Target, the cation tolerance protein CutA from the Patescibacteria group: MAKIVWVLVNCNNKKEAQYIGMAALKARMCSCFDIMPRLQASYFWPPRKNKIEHTKGVMLILETVKNNVSLLRNLIKKVHSDTLPFLGVLEIDVEQSYATWVRNEIRS

Starting design, an 86-residue minibinder: DIVMFFDPKTSLEAIVKEAERQLRENFGVDASLELSLQPNEDGSPYPTYSAEAKGKDDKIYTVFIFPDENNIIVLILEKFPKADER

Backbone model:
Amino acid sequence: MAKIVWVLVNCNNKKEAQYIGMAALKARMCSCFDIMPRLQASYFWPPRKNKIEHTKGVMLILETVKNNVSLLRNLIKKVHSDTLPFLGVLEIDVEQSYATWVRNEIRS
Amino acid sequence: DIVMFFDPKTSLEAIVKEAERQLRENFGVDASLELSLQPNEDGSPYPTYSAEAKGKDDKIYTVFIFPDENNIIVLILEKFPKADER
């Protein structure tokens, strides 16, 4: 097992996720990206009120390594249509050969 | 979309000249780029620079310069419309 990183980004729609994902991929900041539907996000809104609101969209997952996280954050911040989008970072254990492929595809 | 990689010691002036050449040859942009320094809020020690230019096709292109330890990464992208611009 070896570690890679998933960078998770909420996007407003598939076109935005494809735009960000393709830019990151072409720049070799990630080895691949996935786009997943977000069927429902539920939360209280306005803040500290009791009204529950629901939204949907997509999630972009960028597969990379820890050293590229700052580059990806900078890219996403510049091109995302929201001023402050959700961006999460998750370390994931994968098979060694998969991690090797990830490392070999980035920063080329 | 255009992606370029430069040695990290390459001057910003040289990078801007090459980006201007690419914009001119591929998108018909005939303008000098004015770089805007973007603050780095996420703990990265490397600043990001950007500029915008309008091409002959009336599309707007954004040039991003991402300095990094081992490379300077340059992206030339067609600007994605903001939600309030659609």
């Amino acid at each position: 097992m070896a570690k890679i990183v998933w960078v998770l980004v909420n996007c407003n729609n598939k076109k935005e996720a494809q735009y960000i994902g393709m830019a990151a991929l072409k720049a070799r900041m990630c080895s691949c990206f996935d786009i997943m539907p977000r069927l429902q996000a539920s939360y209280f809104w306005p803040p500290r009120k009791n009204k529950i609101e629901h939204t949907k969209g997509v999630m972009l997952i960028l597969e990379t390594v820890k050293n590229n996280v700052s580059l990806l954050r900078n890219l996403i911040k510049k091109v995302h249509s929201d001023t402050l989008p959700f961006l999460g970072v998750l370390e994931i254990d994968v098979e060694q050969s998969y991690a090797t492929w990830v490392r070999n595809e980035i920063r080329s | 979309d255009i992606v370029m990689f430069f040695d990290p010691k390459t001057s910003l002036e040289a990078i801007v000249k090459e980006a201007e050449r690419q914009l001119r040859e591929n998108f018909g942009v005939d303008a000098s780029l004015e770089l805007s320094l973007q603050p780095n809020e996420d703990g990265s020690p490397y600043p990001t620079y950007s500029a915008e230019a309008k091409g002959k096709d009336d599309k707007i292109y954004t040039v991003f310069i991402f300095p990094d330890e081992n490379n300077i990464i340059v992206l030339i992208l067609e600007k994605f419309p903001k939600a309030d611009e659609r």

The site is largely helical. Binder strands lie against target Tyr19, Ala23, Ala27, Met29, Leu75 and Val79, while binder loops reach polar target residues such as Lys26, Asn74 and Ser81. All structures and outcomes here are computed, so every statement about binding is a prediction from a modeled interface.

Each step makes one or two replacements in the binder and is compared with the working design, the best sequence so far.

## Step 1: Position 64

The first replacement is phenylalanine 64 to valine, in the third strand, where the ring rests against target Lys78 and Val79. Predicted affinity is about the same, and phenylalanine stays. Valine only grazes target Lys78, but binder Ser50 and Thr62 now engage that lysine, which may compensate for the missing ring.

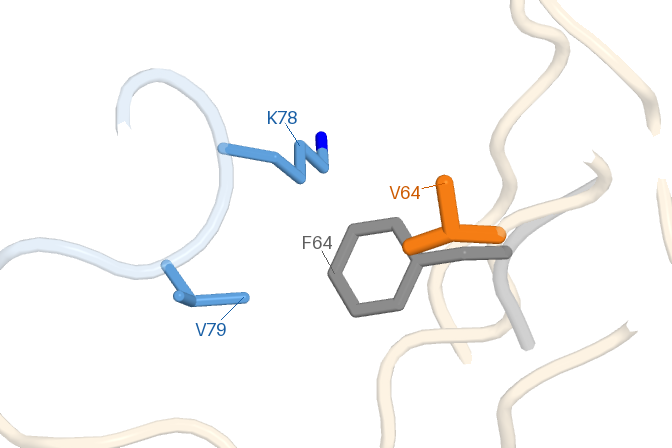
Phenylalanine 64 to valine, with the old side chain gray, the new one orange, and target Lys78 and Val79 blue. Only one of the repeated predictions is pictured each time, with dashes for its possible hydrogen bonds; the description keeps to bonds found in a majority of the models.

## Step 2: Positions 68 and 82

Aspartate 68 to tryptophan is paired with lysine 82 to leucine, both in loops. The aspartate touches target Leu71; the lysine meets target Ser81 and hydrogen-bonds to the backbone of target His80. Predicted affinity decreases, and neither is kept. The variant cannot be placed reliably on the target, so contacts cannot show which replacement is responsible.

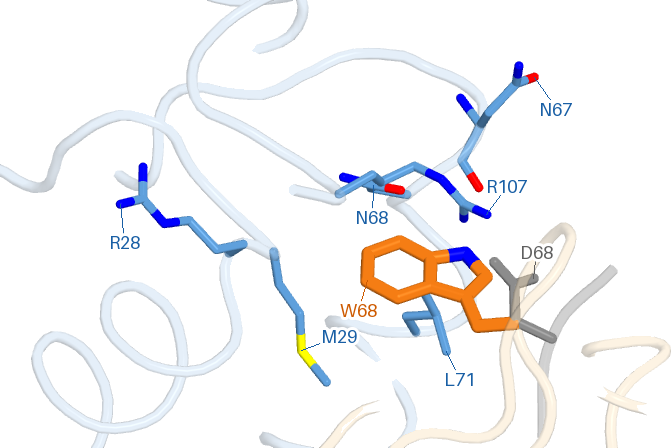
Aspartate 68 to tryptophan, overlaid on the earlier design's pose near target Met29, Leu71 and Arg107.

## Step 3: Position 66

Phenylalanine 66 to methionine changes a third-strand residue lying against target Met29, Asn74 and Leu75. The replacement is disfavored by the calculation and dropped. No dependable pose emerges, but a flexible chain may fill this mostly nonpolar patch less well than a rigid ring.

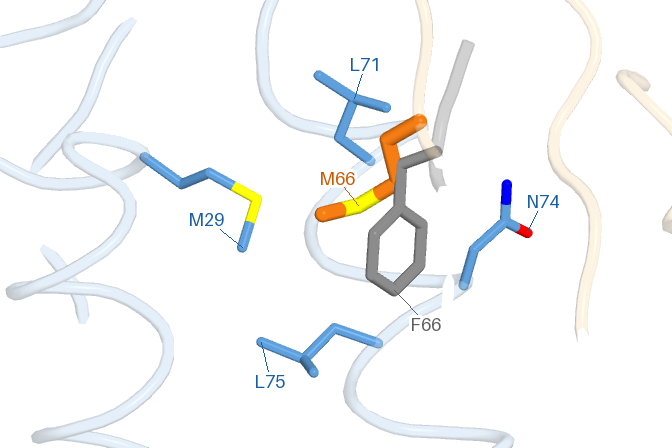
Phenylalanine 66 to methionine, with target Met29, Leu71, Asn74 and Leu75.

## Step 4: Positions 40 and 73

This step combines asparagine 40 to serine with isoleucine 73 to methionine. The loop asparagine brushes target Asn74, and the fourth-strand isoleucine contacts target Met29. Predicted affinity hardly moves, so the working design stands. The binder shifts, bringing methionine against target Ala27 and Arg107 and serine near target Ser70. A salt bridge to target Lys77 gives way to one with Lys78, so gains and losses may cancel.

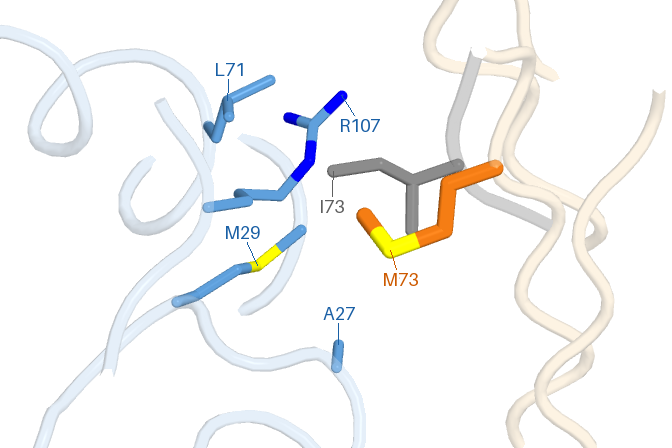
Isoleucine 73 to methionine, with target Ala27, Met29, Leu71 and Arg107.

## Step 5: Position 77

Leucine 77 to lysine alters a fourth-strand side chain nestled against target Tyr19 and Ala23. This is predicted to weaken binding, and leucine stays. The variant's placement is uncertain, though burying a charge against these residues would plausibly cost hydration without supplying a partner.

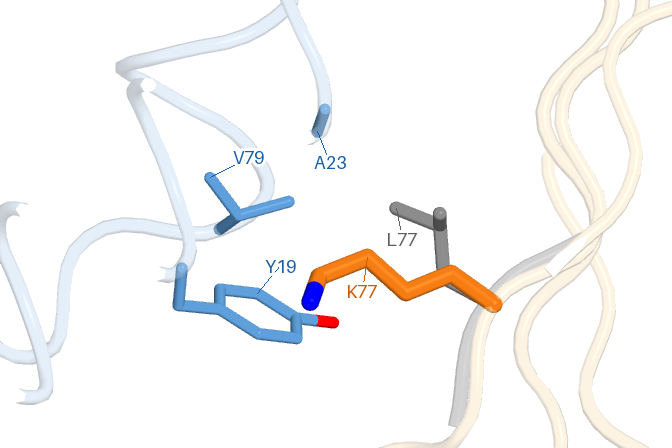
Leucine 77 to lysine, overlaid on the earlier design's pose beside target Tyr19, Ala23 and Val79.

## Step 6: Position 83

Next is alanine 83 to arginine, in the C-terminal loop, where alanine scarcely reaches target Ser81. Predicted affinity rises, and arginine enters the working design. It forms a salt bridge with target Asp82, a hydrogen bond to target Asn12 and a backbone-to-backbone hydrogen bond with target Ser81. Its length and positive charge probably suit polar partners that a methyl group cannot reach.

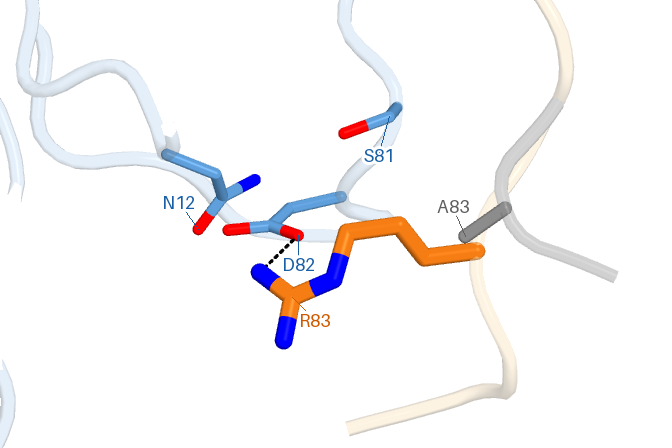
Alanine 83 to arginine, with target Asn12, Ser81 and Asp82.

## Step 7: Position 40

Asparagine 40 to histidine changes a loop residue that now hydrogen-bonds to target Asn74. The calculation shows no clear preference, and asparagine remains. Histidine loses that bond, while binder Asp42 gains one to target Ser70, perhaps an even trade.

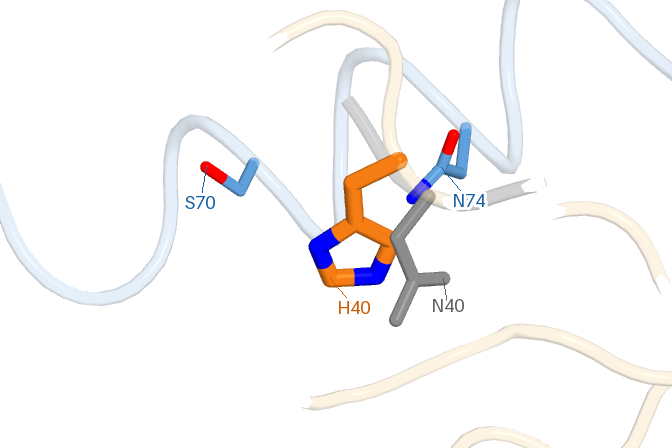
Asparagine 40 to histidine, with target Ser70 and Asn74.

## Step 8: Position 71

Asparagine 71 to tyrosine enlarges a loop residue in marginal contact with target Arg107. Predicted affinity is essentially unchanged, and the replacement is set aside. Tyrosine lies against that arginine and hydrogen-bonds to it, but contacts so near the target's chain end may be too mobile to add much.

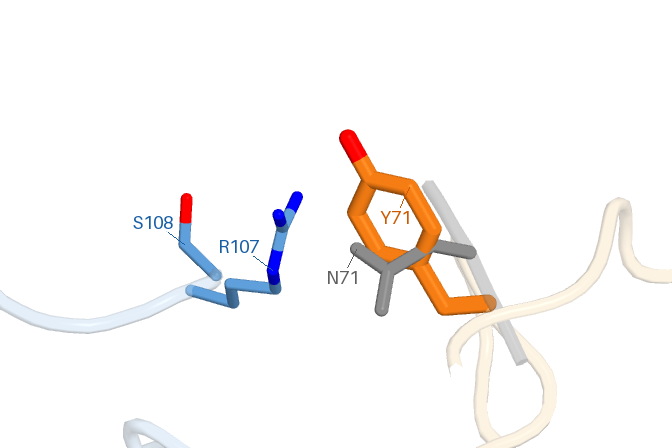
Asparagine 71 to tyrosine, with target Arg107 and Ser108.

## Step 9: Positions 43 and 68

Glycine 43 to threonine accompanies aspartate 68 to glutamine, both in loops. Glycine has no consistent target contact, and aspartate now only skims target Leu71. Predicted affinity increases, and both are carried forward. Neither new residue engages the target more than its predecessor. Contacts shift elsewhere, with binder Phe64 gaining target Leu75 as Phe66 loses it, but they offer no clear explanation.

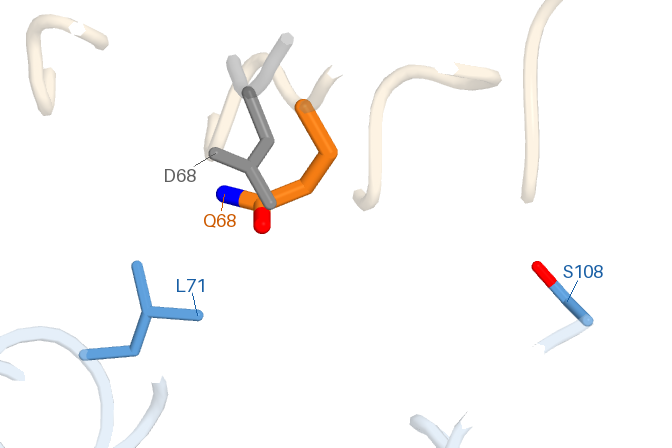
Aspartate 68 to glutamine, with target Leu71 and Ser108.

## Step 10: Position 1

Aspartate 1 to tryptophan replaces the N-terminal residue, which touches target Tyr19 and forms a salt bridge with target Lys26. Predicted affinity falls, so aspartate stays. Tryptophan spreads over target Tyr19, Met22, Ala23 and Lys26, yet the broader contact apparently fails to repay the lost charge pair.

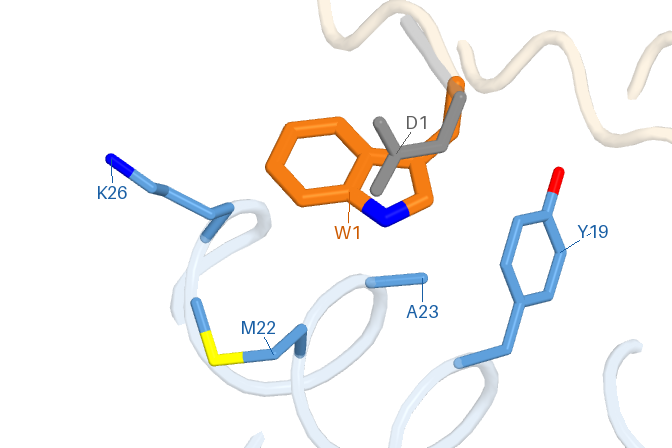
Aspartate 1 to tryptophan, with target Tyr19, Met22, Ala23 and Lys26.

## Step 11: Position 62

Threonine 62 to valine swaps a hydroxyl for a methyl group on the third strand, against target Lys78. Predicted affinity is much higher, and valine joins the working design. It makes only slight contact with that lysine, while binder Lys82 gains a hydrogen bond to the backbone of target Lys77. The contacts hardly explain so large an effect; valine may stabilize the strand or be easier to bury.

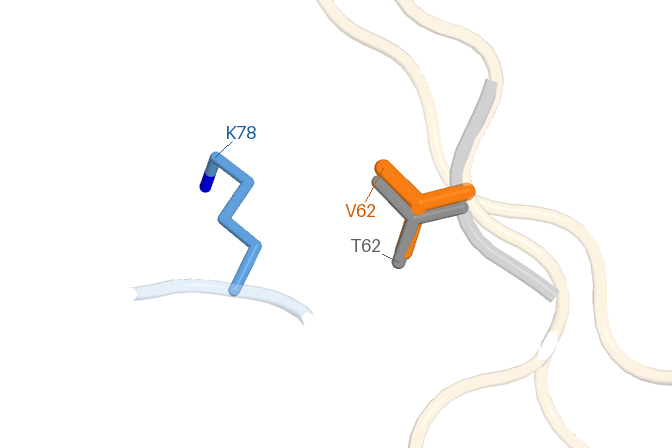
Threonine 62 to valine, with target Lys78.

## Step 12: Positions 64 and 79

Phenylalanine 64 to asparagine comes with lysine 79 to serine. The ring now contacts target Leu75, Lys78 and Val79, and the loop lysine lies against target Lys78. The pair is strongly disfavored by the calculation and discarded. Both new residues merely graze target Lys78, and hydrogen bonds to target Ser70 and Asn74 disappear elsewhere. Since valine is tolerated at binder position 64, polarity may matter more than size there, although the serine could also be responsible.

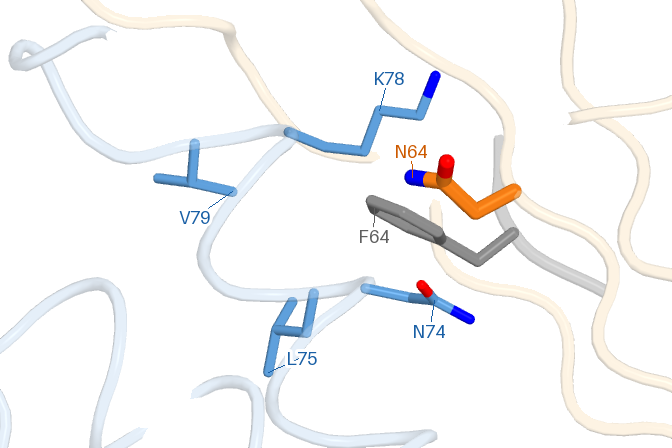
Phenylalanine 64 to asparagine, with target Asn74, Leu75, Lys78 and Val79.

## Step 13: Positions 78 and 80

Here glutamate 78 to phenylalanine joins phenylalanine 80 to tyrosine. The fourth-strand glutamate hydrogen-bonds through its backbone to target Tyr19, and the loop phenylalanine sits among target Glu16, Tyr19, Val79 and Ser81. Predicted affinity falls sharply, and neither is retained. Both positions keep their backbone hydrogen bonds, and binder Phe78 adds contact with target Tyr19, but binder Tyr80 loses its packing against target Val79. A poorly accommodated hydroxyl or the lost negative charge could contribute; this step cannot separate them.

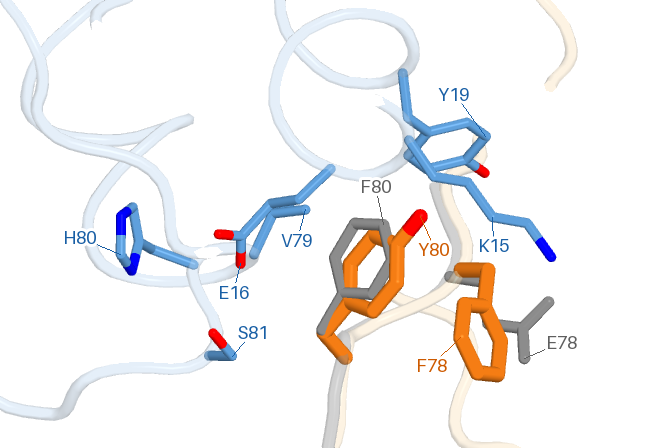
Phenylalanine 80 to tyrosine and glutamate 78 to phenylalanine, with target Glu16, Tyr19, Val79 and Ser81.

## Step 14: Position 81

Proline 81 to lysine changes a loop residue just within reach of target Ser81. Predicted affinity holds about level, and proline remains. Lysine makes equally little contact, suggesting that this side chain contributes little to the interface.

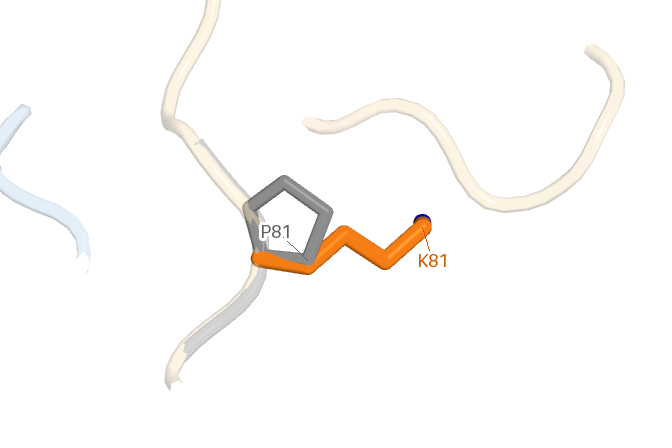
Proline 81 to lysine, with no target residue near enough to be shown.

## Step 15: Position 5

Phenylalanine 5 to tyrosine adds a hydroxyl to a first-strand ring resting on target Ala27. With tyrosine, predicted affinity is lower, so phenylalanine stays. The new residue hydrogen-bonds to the backbone of target Lys26 but gives up the alanine contact. That bond must compete with water and may be worth less than the nonpolar fit.

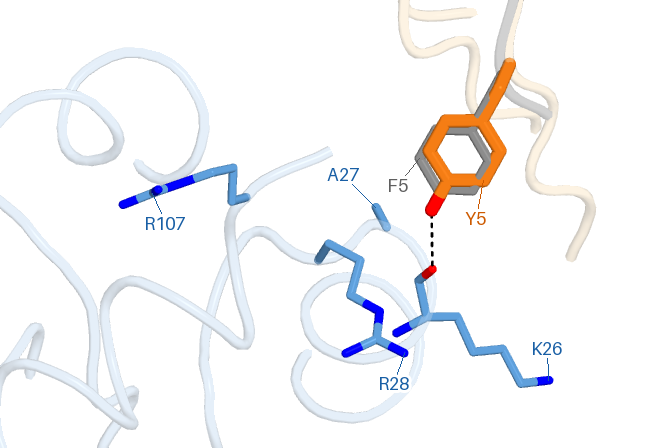
Phenylalanine 5 to tyrosine, with target Lys26, Ala27, Arg28 and Arg107.

## Step 16: Positions 43 and 48

Threonine 43 to glycine restores a starting residue, alongside threonine 48 to isoleucine. Of these loop threonines, the first has no lasting target contact and the second hydrogen-bonds to target Asn74. Together the replacements are predicted to strengthen binding, and both are kept. Isoleucine lies across target Ser70, Leu71 and Asn74, glycine just reaches target Ser70, and binder Asp42 gains contacts with target Val69 and Ser70. Wider packing and a more pliable loop may both help.

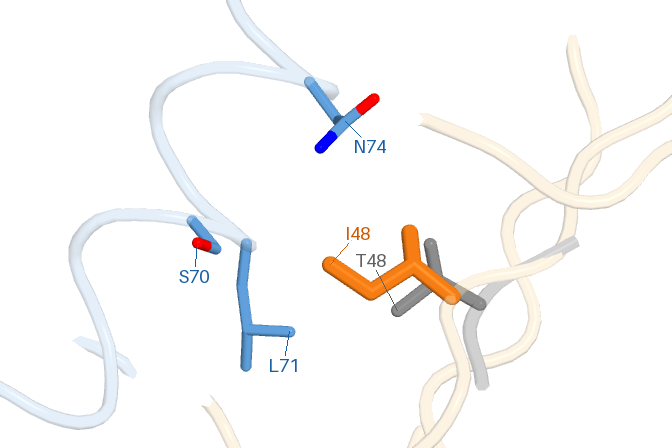
Threonine 48 to isoleucine, with target Ser70, Leu71 and Asn74.

## Step 17: Positions 3 and 83

Valine 3 to glutamate is combined with arginine 83 to serine. The first-strand valine touches target Lys26 and Ala27, while the arginine engages target Asn12, Ser81 and Asp82. Predicted affinity decreases, and the pair is dropped. Glutamate keeps valine's contacts. Serine retains the backbone bond to target Ser81, but loses target Asn12 and offers target Asp82 a hydrogen bond in place of a salt bridge. That loss fits step 6, though a charge beside target Ala27 may also be costly.

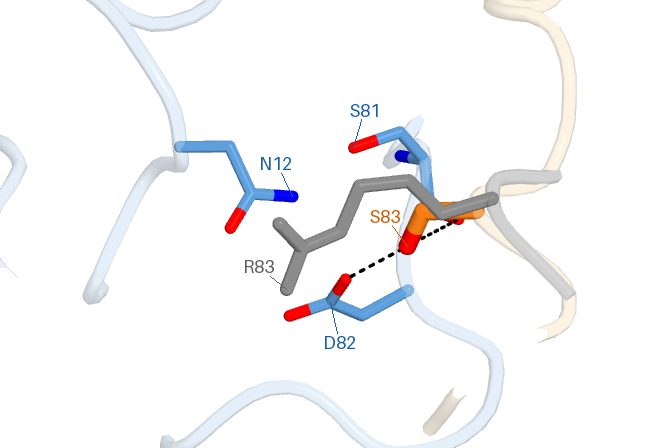
Arginine 83 to serine, with target Asn12, Ser81 and Asp82.

## Step 18: Positions 5 and 66

Phenylalanine 5 to tryptophan is paired with phenylalanine 66 to glutamine. The first ring contacts target Ala27, and the second now meets target Met29 and Leu71. Predicted affinity is far lower, and both phenylalanines stay. Tryptophan touches target Lys26 and Ala27, while glutamine keeps target Leu71 but loses Met29. Binder Phe64 also loses target Val79, suggesting a disturbed nonpolar fit to which either replacement could contribute.

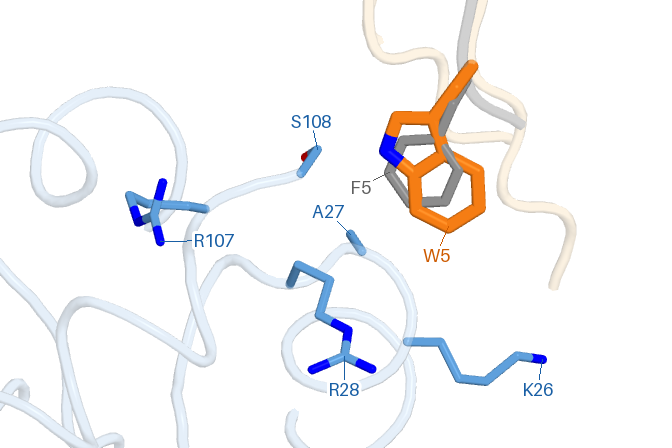
Phenylalanine 5 to tryptophan, with target Lys26, Ala27, Arg28 and Arg107.

## What the predictions favor

The best design overall: DIVMFFDPKTSLEAIVKEAERQLRENFGVDASLELSLQPNEDGSPYPIYSAEAKGKDDKIYVVFIFPQENNIIVLILEKFPKRDER

It carries threonine 48 to isoleucine, threonine 62 to valine, aspartate 68 to glutamine and alanine 83 to arginine. Its predicted affinity is much higher than that of the starting design, and its interface is modeled with confidence.

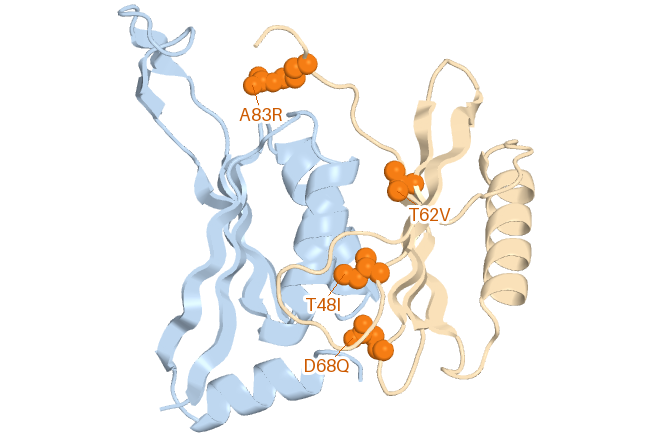
The whole final complex, with the target pale blue, the binder pale orange, and side chains that differ from the start as orange spheres.

Against this target, the predictions favor a nonpolar sheet face, with phenylalanine at binder positions 5 and 66, leucine at 77, valine at 62, and a hydrophobic residue at 64, where phenylalanine and valine both serve. In the binder's loops, Ile48, Gln68 and Phe80 are supported only by paired replacements.

Around that face, the predictions favor complementary charges: binder Asp1 for target Lys26, and binder Arg83 for target Asp82. Binder positions 40, 71, 73 and 81 appear tolerant of the replacements tried. The calculations argue against adding charge or polar groups to the nonpolar face, and against trading the N-terminal salt bridge for bulk, even when the larger residue touches more of the target.